The target was a DUF1540 domain-containing protein from Cellulosilyticum: MPQLRCSAQNCAHNSEQCCCRGEIKVAGNEAQHSENTFCSNFYEDQGGARNAVSQEPTVQMNVGCEATNCTHNNNCNCAADSIDVSGYNACNCDDTCCSSFYPK

The starting binder was an antibody Fv: VH: QVQLVQSGAEVKKPGASVKVSCKASGYTLTSYVSVWVRQAPGQGLEWMGDLYTIVDYAFYSENFKGRVTMTRDTSTSTVYMELSSLRSEDTAVYYCARGNSKHGGYDHWGQGTLVTVSS VL: DIQMTQSPSSLSASVGDRVTITCQASQDIRKELSWYQQKPGKAPKLLIYYANSLQDGVPSRFSGSGSGQDYTLTISSLQPEDFATYYCLQYFNTPYTFGQGTKLEIK

In silico complex, binder last:
């Protein structure tokens, strides 16, 4: 299980750059660069619902990954020791990306 | 007022370990990332790692991963960095800093701790 | 690892001058870059975060710009207290890396 840090501070699941989900999915099945990937579980915090759906923050994360061109992808799961998800000021999923994407 | 006060300068021999403390005041330790950065004499800044104090977990630079440990004590609002198997090239000023979780900037820094490694 | 290349390594300028310092990343870092000022014997001080956002308490003569791989710190009218070394930091992907620094000296 990768150790995840996530800069998407506007995500309802984000707490202090950690994720309150036990699992995420990185999308981007034809990705050639980090910018072609995104966290499909991003949900913008509109100022109310964050605590109602969030667990305690954790760094260990089940990471599904559709980006089969990434060297870390093993059978649609991320096999990296740790990954960064980037998304400062993100408004939707497409504003996030897996910063740790590395093409085969 | 936010303040980070580090432990004093240390002189060590090669092969020893050093543990630098950083006492935080003016904020809740678990609401911010704690960061360690070093600077060798006359050189630039080098990121060593950061401690996500909310989950008590550190991400280390690979350059130090086998030799560095970062920990917290929330009861004293203190974070620690321990560097083992010291070499002469580890001679540097070691800074703790506070990483702002909303924007990633290191917005407050300790005064620095000089660690000198000499035989 | 992402390499951060600052330019120039040093420069001399006069009070009142407009000064520009650049950082180039070895890959797109999506504006996840901060700028720091460091005076001799002192800890660094945060100036700019997220490429172009001014830290509270920093004078408005400091500004940041850029996107992708190319980022710039500008001092619009240099003051005596601005003579220092300046560093950029990328925090897009670990290991986080600083530029090598730009020393700004009084002419």
């Amino acid at each position: 299980m990768p150790q995840l840090r996530c800069s998407a501070q506007n995500c309802a699941h984000n707490s202090e750059q950690c994720c309150c989900r036990g699992e995420i999915k990185v999308a981007g099945n034809e990705a050639q660069h980090s910018e072609n990937t995104f966290c499909s579980n991003f949900y913008e915090d509109q100022g109310g619902a964050r605590n109602a759906v969030s667990q305690e923050p954790t760094v260990q994360m089940n990471v599904g990954c559709e980006a089969t061109n990434c060297t870390h992808n093993n059978n649609c799961n991320c096999a990296a020791d740790s990954i960064d998800v980037s998304g400062y000021n993100a408004c939707n999923c497409d504003d996030t990306c897996c910063s740790s994407f590395y093409p085969k | 007022q936010v303040q980070l006060v580090q432990s004093g300068a240390e002189v060590k021999k090669p092969g020893a370990s050093v543990k630098v403390s950083c006492k935080a005041s003016g904020y809740t330790l678990t609401s911010y990332v704690s960061v360690w950065v070093r600077q060798a004499p006359g050189q630039g800044l080098e990121w060593m790692g950061d401690l996500y104090t909310i989950v008590d977990y550190a991400f280390y630079s690979e350059n130090f991963k086998g030799r560095v440990t970062m920990t917290r004590d929330t009861s004293t609002s203190t974070v620690y960095m321990e560097l083992s198997s010291l070499r002469s090239e580890d001679t540097a000023v070691y800074y703790c800093a506070r990483g702002n979780s909303k924007h990633g900037g290191y917005d407050h820094w300790g005064q620095g701790t000089l660690v000198t490694v000499s035989s | 690892d992402i390499q951060m290349t600052q330019s120039p390594s040093s420069l001399s300028a006069s009070v009142g001058d407009r000064v520009t310092i650049t950082c180039q990343a070895s890959q797109d870092i999506r504006k996840e870059l901060s700028w720091y000022q460091q005076k001799p014997g002192k800890a660094p001080k945060l100036l700019i975060y997220y490429a172009n956002s001014l830290q509270d308490g920093v004078p408005s003569r400091f500004s940041g710009s850029g996107s992708g791989q190319d980022y710039t710190l500008t001092i619009s009218s240099l003051q005596p207290e601005d003579f220092a070394t300046y560093y950029c930091l990328q925090y897009f992907n670990t290991p986080y890396t600083f530029g090598q620094g730009t020393k700004l000296e009084i002419k």

Numbering is sequential along each chain; antibody residues are labelled heavy or light, and all others belong to the target. The structures were computed, and every verdict on binding came from a predicted interface score rather than a measurement.

The site was mostly loops and strands. The heavy chain covered Gln3, Arg5, Glu16 to Cys18, Pro57 and Val59, while the light chain lay along Asp84 to Tyr88 and Asp95 to Ser100 and also reached Arg5. Each mutant was built on, and compared with, the best design so far, called the template.

## Mutant 1

Heavy F59Q replaced a CDR-H2 ring that lay against target Gln3, Arg5, Val59 and Ser82. The mutant scored below the template, and its pose was uncertain. A flexible, polar glutamine probably could not cover this patch as a flat ring did.

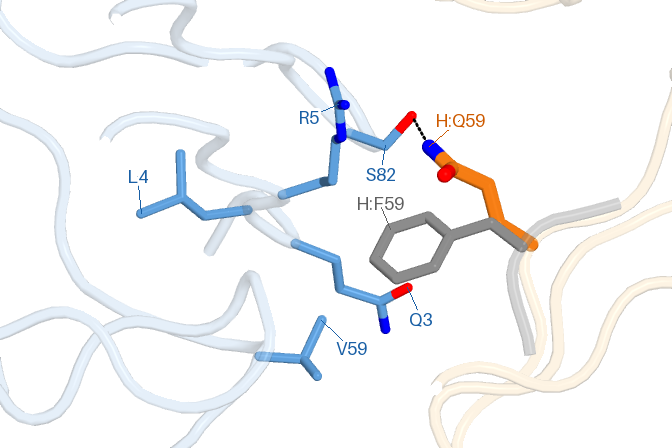
Heavy F59Q near target Gln3, Arg5, Val59 and Ser82, with the old side chain gray, the new one orange and the target blue. Here and below, any dashes link polar atoms that lie close in one sampled model; the text follows the consensus of the predictions, so the two can differ.

## Mutant 2

Heavy S101G removed a hydroxyl hydrogen-bonded to target Glu16, and light F92L shrank a ring resting on Ser86, Cys97 and Ser99. The pair was predicted to be damaging. No reliable pose emerged, and either loss could have been responsible.

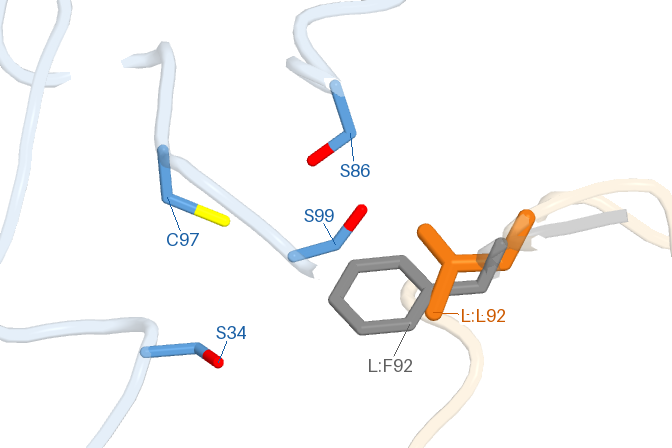
Light F92L beside target Ser86, Cys97 and Ser99.

## Mutant 3

Heavy Y32W enlarged a residue with no consistent target contact. Light R30L replaced an arginine that touched Cys97 and hydrogen-bonded to the Asp95 backbone. This mutant fell below the template and could not be placed with confidence. Leucine cannot make that bond, though the bulkier tryptophan may also have mattered.

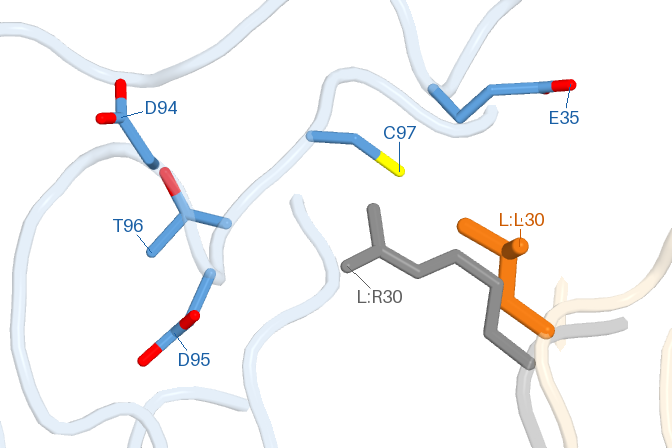
Light R30L near target Asp95, Thr96 and Cys97.

## Mutant 4

Heavy S101T added a methyl group to the CDR-H3 serine, which bonded to target Glu16 and, through its backbone, to Gln17. The edit was predicted to be advantageous and entered the template. Threonine kept both bonds and now packed against Gln17, while heavy Lys102 settled against Gln9. The methyl probably filled a little space without sacrificing the hydroxyl.

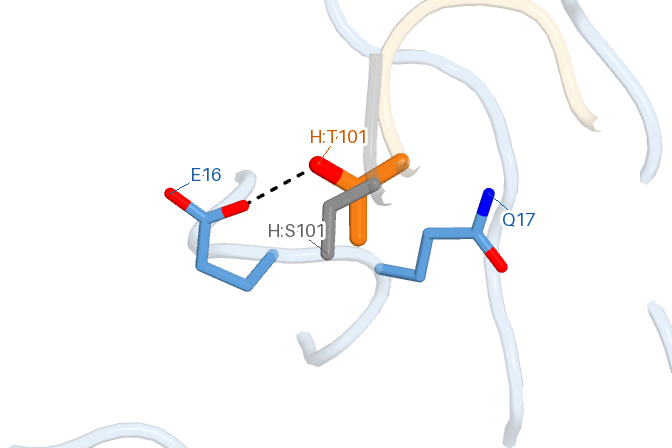
Heavy S101T with target Glu16 and Gln17.

## Mutant 5

Heavy N100Y enlarged a residue that only grazed target Gln17, and light Y91R replaced a ring lying against Tyr88. The result scored far below the template, with no dependable pose. Crowding, lost aromatic packing or a new positive charge near Arg5 could each have contributed.

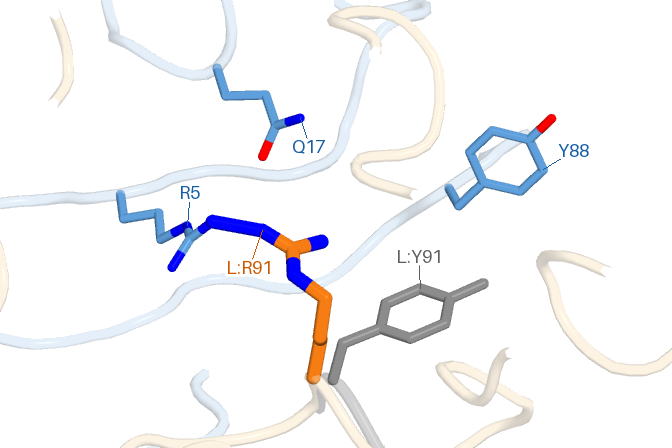
Light Y91R among target Arg5, Gln17 and Tyr88.

## Mutant 6

Heavy Y57T shortened a side chain touching target Gln3 and Val59. It was predicted to be tolerated, with no clear gain, so the template kept tyrosine. Threonine still reached Val59, suggesting that the Gln3 contact added little here.

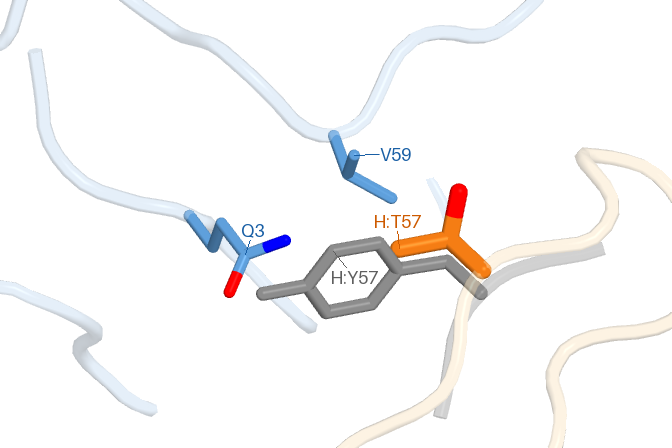
Heavy Y57T beside target Gln3 and Val59.

## Mutant 7

Light F92L now came alone, removing the ring from target Ser86, Cys97 and Ser99. It scored level with the template and was not kept. Leucine held only Ser99, and the bonds from light Asn93 to Ser100 and light Thr94 to Asp84 disappeared. Light Arg30 gained a bond to Ser86, perhaps compensating. In hindsight, heavy S101G was the likelier cause of mutant 2's drop, although the templates differed.

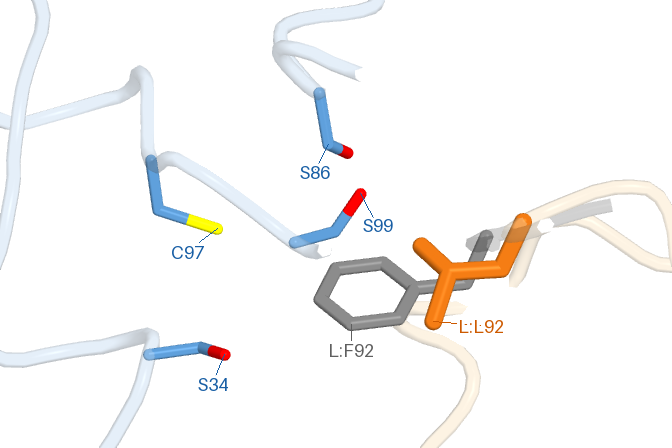
Light F92L with target Ser86, Cys97 and Ser99.

## Mutant 8

Heavy V55L lengthened a residue against target Cys18 and Pro57, and heavy T101R removed the hydroxyl bonded to Glu16. Light E32R reversed a charge beside Ser86 and Tyr88, and light F92T took the ring off Ser86, Cys97 and Ser99. Together they were predicted to be severely damaging, leaving no trustworthy pose. Long arginines may have fitted poorly where shorter side chains had made hydrogen bonds, but no edit was isolated.

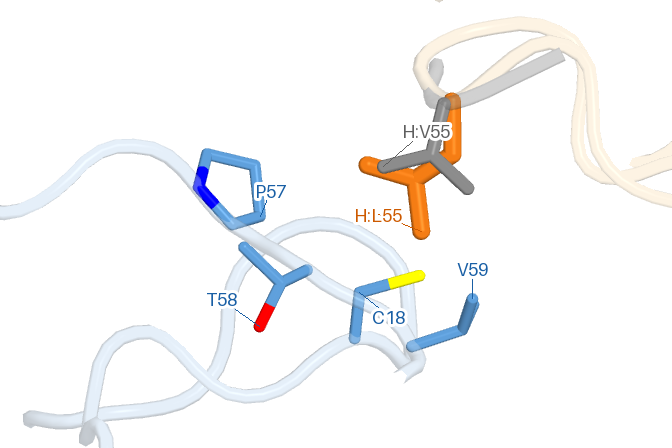
Heavy V55L, overlaid on the earlier pose, near target Cys18, Pro57 and Val59.

## Mutant 9

Heavy I54W and V55M enlarged residues that between them covered target Ser15, Glu16, Cys18 and Pro57. Light F92Y added a hydroxyl to the ring by Cys97, and light T94R replaced a residue whose backbone bonded to Asp84. The mutant landed far below the template, without a settled pose. Every edit added bulk, so crowding was a plausible cause.

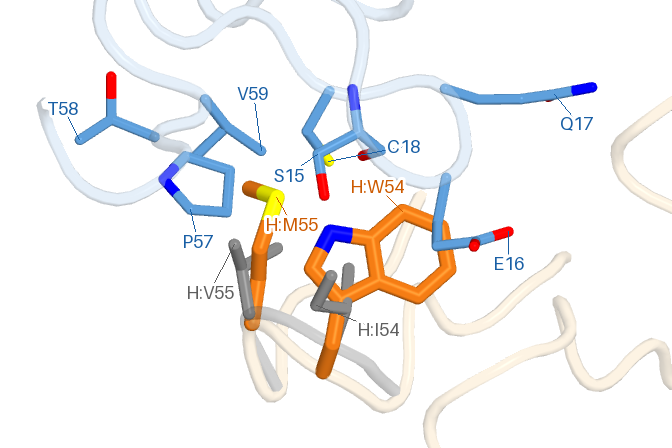
Heavy I54W and V55M, overlaid on the earlier pose, near target Ser15, Glu16, Cys18 and Pro57.

## Mutant 10

Light F92R put a charge in place of the ring on target Ser86, Cys97 and Ser99. This single edit was predicted to be highly damaging, and the pose became unreliable. Since leucine had been tolerated, losing the ring was probably not the whole problem; a long, charged side chain next to light Arg30 seemed the likelier difficulty.

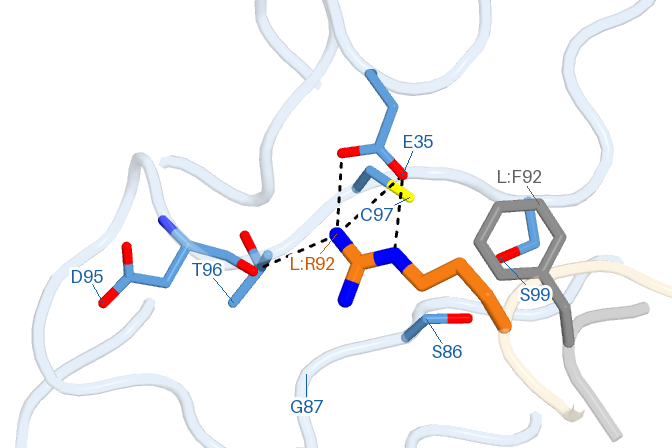
Light F92R near target Ser86, Asp95, Cys97 and Ser99.

## Mutant 11

Heavy Y57L changed the contact with target Gln3 and Val59, and heavy G104A added a methyl near Tyr88. Light R30Y replaced the arginine bonded to the Asp95 and Thr96 backbones, while light F92Y extended the ring by Cys97. The combination scored well below the template and gave no convincing pose. As in mutant 3, losing light Arg30 was a suspect, but an unproven one.

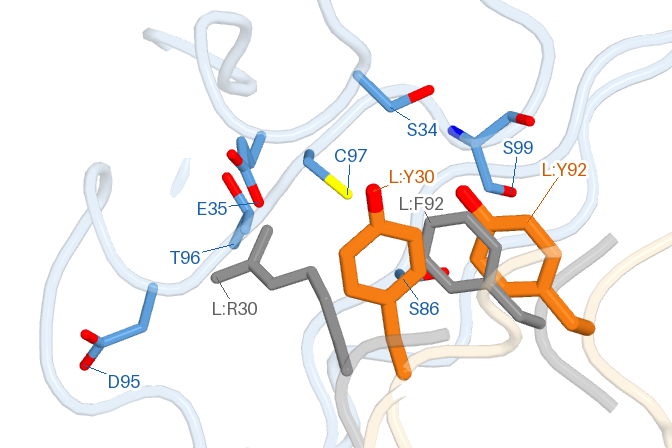
Light R30Y and F92Y around target Ser86, Asp95, Thr96 and Cys97.

## Mutant 12

Heavy Y52F removed a hydroxyl bonded to target Gln17 from a ring that also touched Arg5 and Cys18. It came with heavy S31K, at a residue brushing Glu16, and heavy H103N and G104T, both at the fringe of Tyr88. The mutant scored above the template and replaced it.

Heavy Phe52 kept the ring's packing, heavy Thr104 now bonded to Gln17, and heavy Asn103 packed against Tyr88; heavy Lys31 remained marginal. Light Glu32 left Tyr88 and bonded to Ser7, heavy Lys102 lost its backbone bond to Gln9, and heavy Thr101 stopped packing on Gln17. The rearrangement may have suited Gln17 and Tyr88 better, but the credit could not be divided.

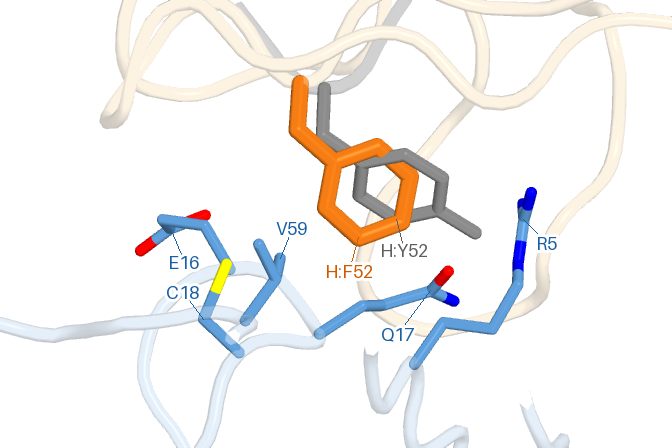
Heavy Y52F against target Arg5, Gln17 and Cys18.

## Mutant 13

Three edits surrounded target Arg5: heavy D50E lengthened its salt-bridge partner, heavy F59S removed a ring beside it, and light Y96P replaced a tyrosine bonded to it and to Asp84. Heavy K31G also trimmed a residue near Glu16. The set was predicted to be very damaging, with no credible pose. Disturbing so much of the enclosure around Arg5 was the likely reason.

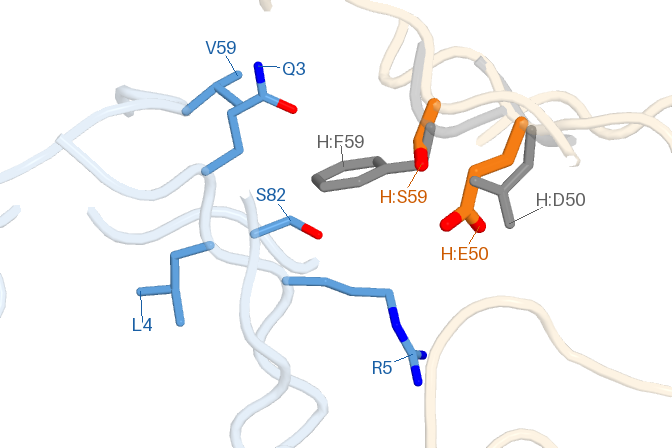
Heavy D50E and F59S near target Gln3, Arg5, Val59 and Ser82.

## Mutant 14

Light Y96F removed the hydroxyl bonded to target Arg5 and Asp84, and heavy T104G removed the one bonded to Gln17. Heavy K31D reversed a charge near Glu16, and heavy D56G altered a residue with no regular contact. The mutant scored about even with the template, which was retained.

Light Phe96 still packed on Arg5, while heavy Asp31 sat near the like-charged Glu16. Several changes from mutant 12 reversed, restoring heavy Lys102's bond to Gln9 and the packing of heavy Thr101 and light Glu32. Neither hydroxyl appeared essential, perhaps because these older contacts compensated.

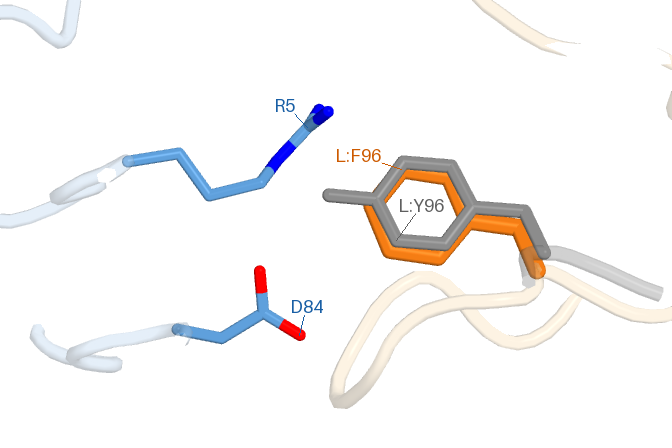
Light Y96F beside target Arg5 and Asp84.

## Mutant 15

Heavy V33I extended a residue that had no lasting target contact, and light D28Y replaced an acid close to target Glu35. The pair was predicted to be advantageous and was carried forward. Heavy Ile33 reached Gln17, and light Tyr28 lay against Glu35. Heavy Phe52 gained Val59 and light Thr94 gained Arg5, although light Arg30 left Cys97. Added packing and relief of charge repulsion could both have helped.

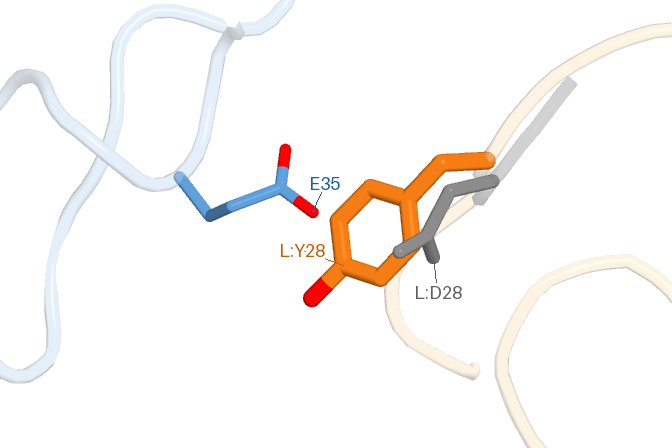
Light D28Y next to target Glu35.

## The final design

Mutant 15 was the best overall: VH: QVQLVQSGAEVKKPGASVKVSCKASGYTLTKYISVWVRQAPGQGLEWMGDLFTIVDYAFYSENFKGRVTMTRDTSTSTVYMELSSLRSEDTAVYYCARGNTKNTGYDHWGQGTLVTVSS VL: DIQMTQSPSSLSASVGDRVTITCQASQYIRKELSWYQQKPGKAPKLLIYYANSLQDGVPSRFSGSGSGQDYTLTISSLQPEDFATYYCLQYFNTPYTFGQGTKLEIK

It carried heavy S31K, V33I, Y52F, S101T, H103N and G104T, plus light D28Y. It scored far above the start, although the predicted interface was only moderately confident.

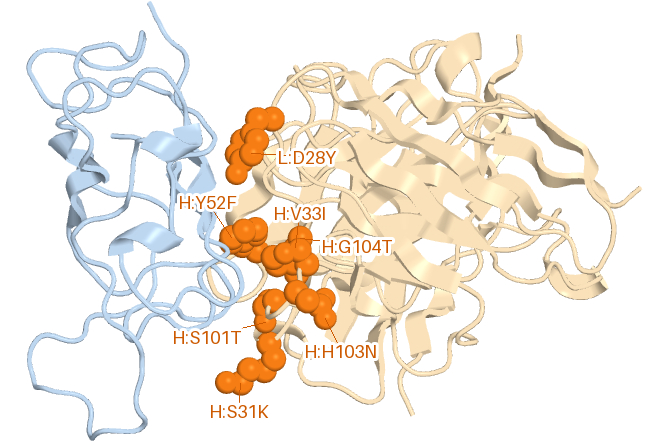
The final complex, with the target pale blue, the binder pale orange and changed side chains as orange spheres.

## What the predictions favored

The predictions favored enclosing target Arg5 with an acid at heavy 50 and aromatic rings at heavy 52, heavy 59 and light 96. Glu16 and Gln17 suited a small hydroxyl residue at heavy 101, preferably threonine. The best design also offered Gln17 heavy Ile33 and Thr104, and kept compact hydrophobic residues at heavy 54 and 55 against Pro57.

On the light side, the favored arrangement had phenylalanine or leucine at light 92 by Ser99, light Arg30 bonding to the Asp95 backbone, and a neutral ring at light 28 facing Glu35. Heavy 57 tolerated a smaller residue.

The clearest things to avoid were arginine at light 92 and glutamine at heavy 59. Combinations that crowded the site, introduced arginines or dismantled the surroundings of Arg5 were also predicted to be damaging, though their individual edits could not be judged.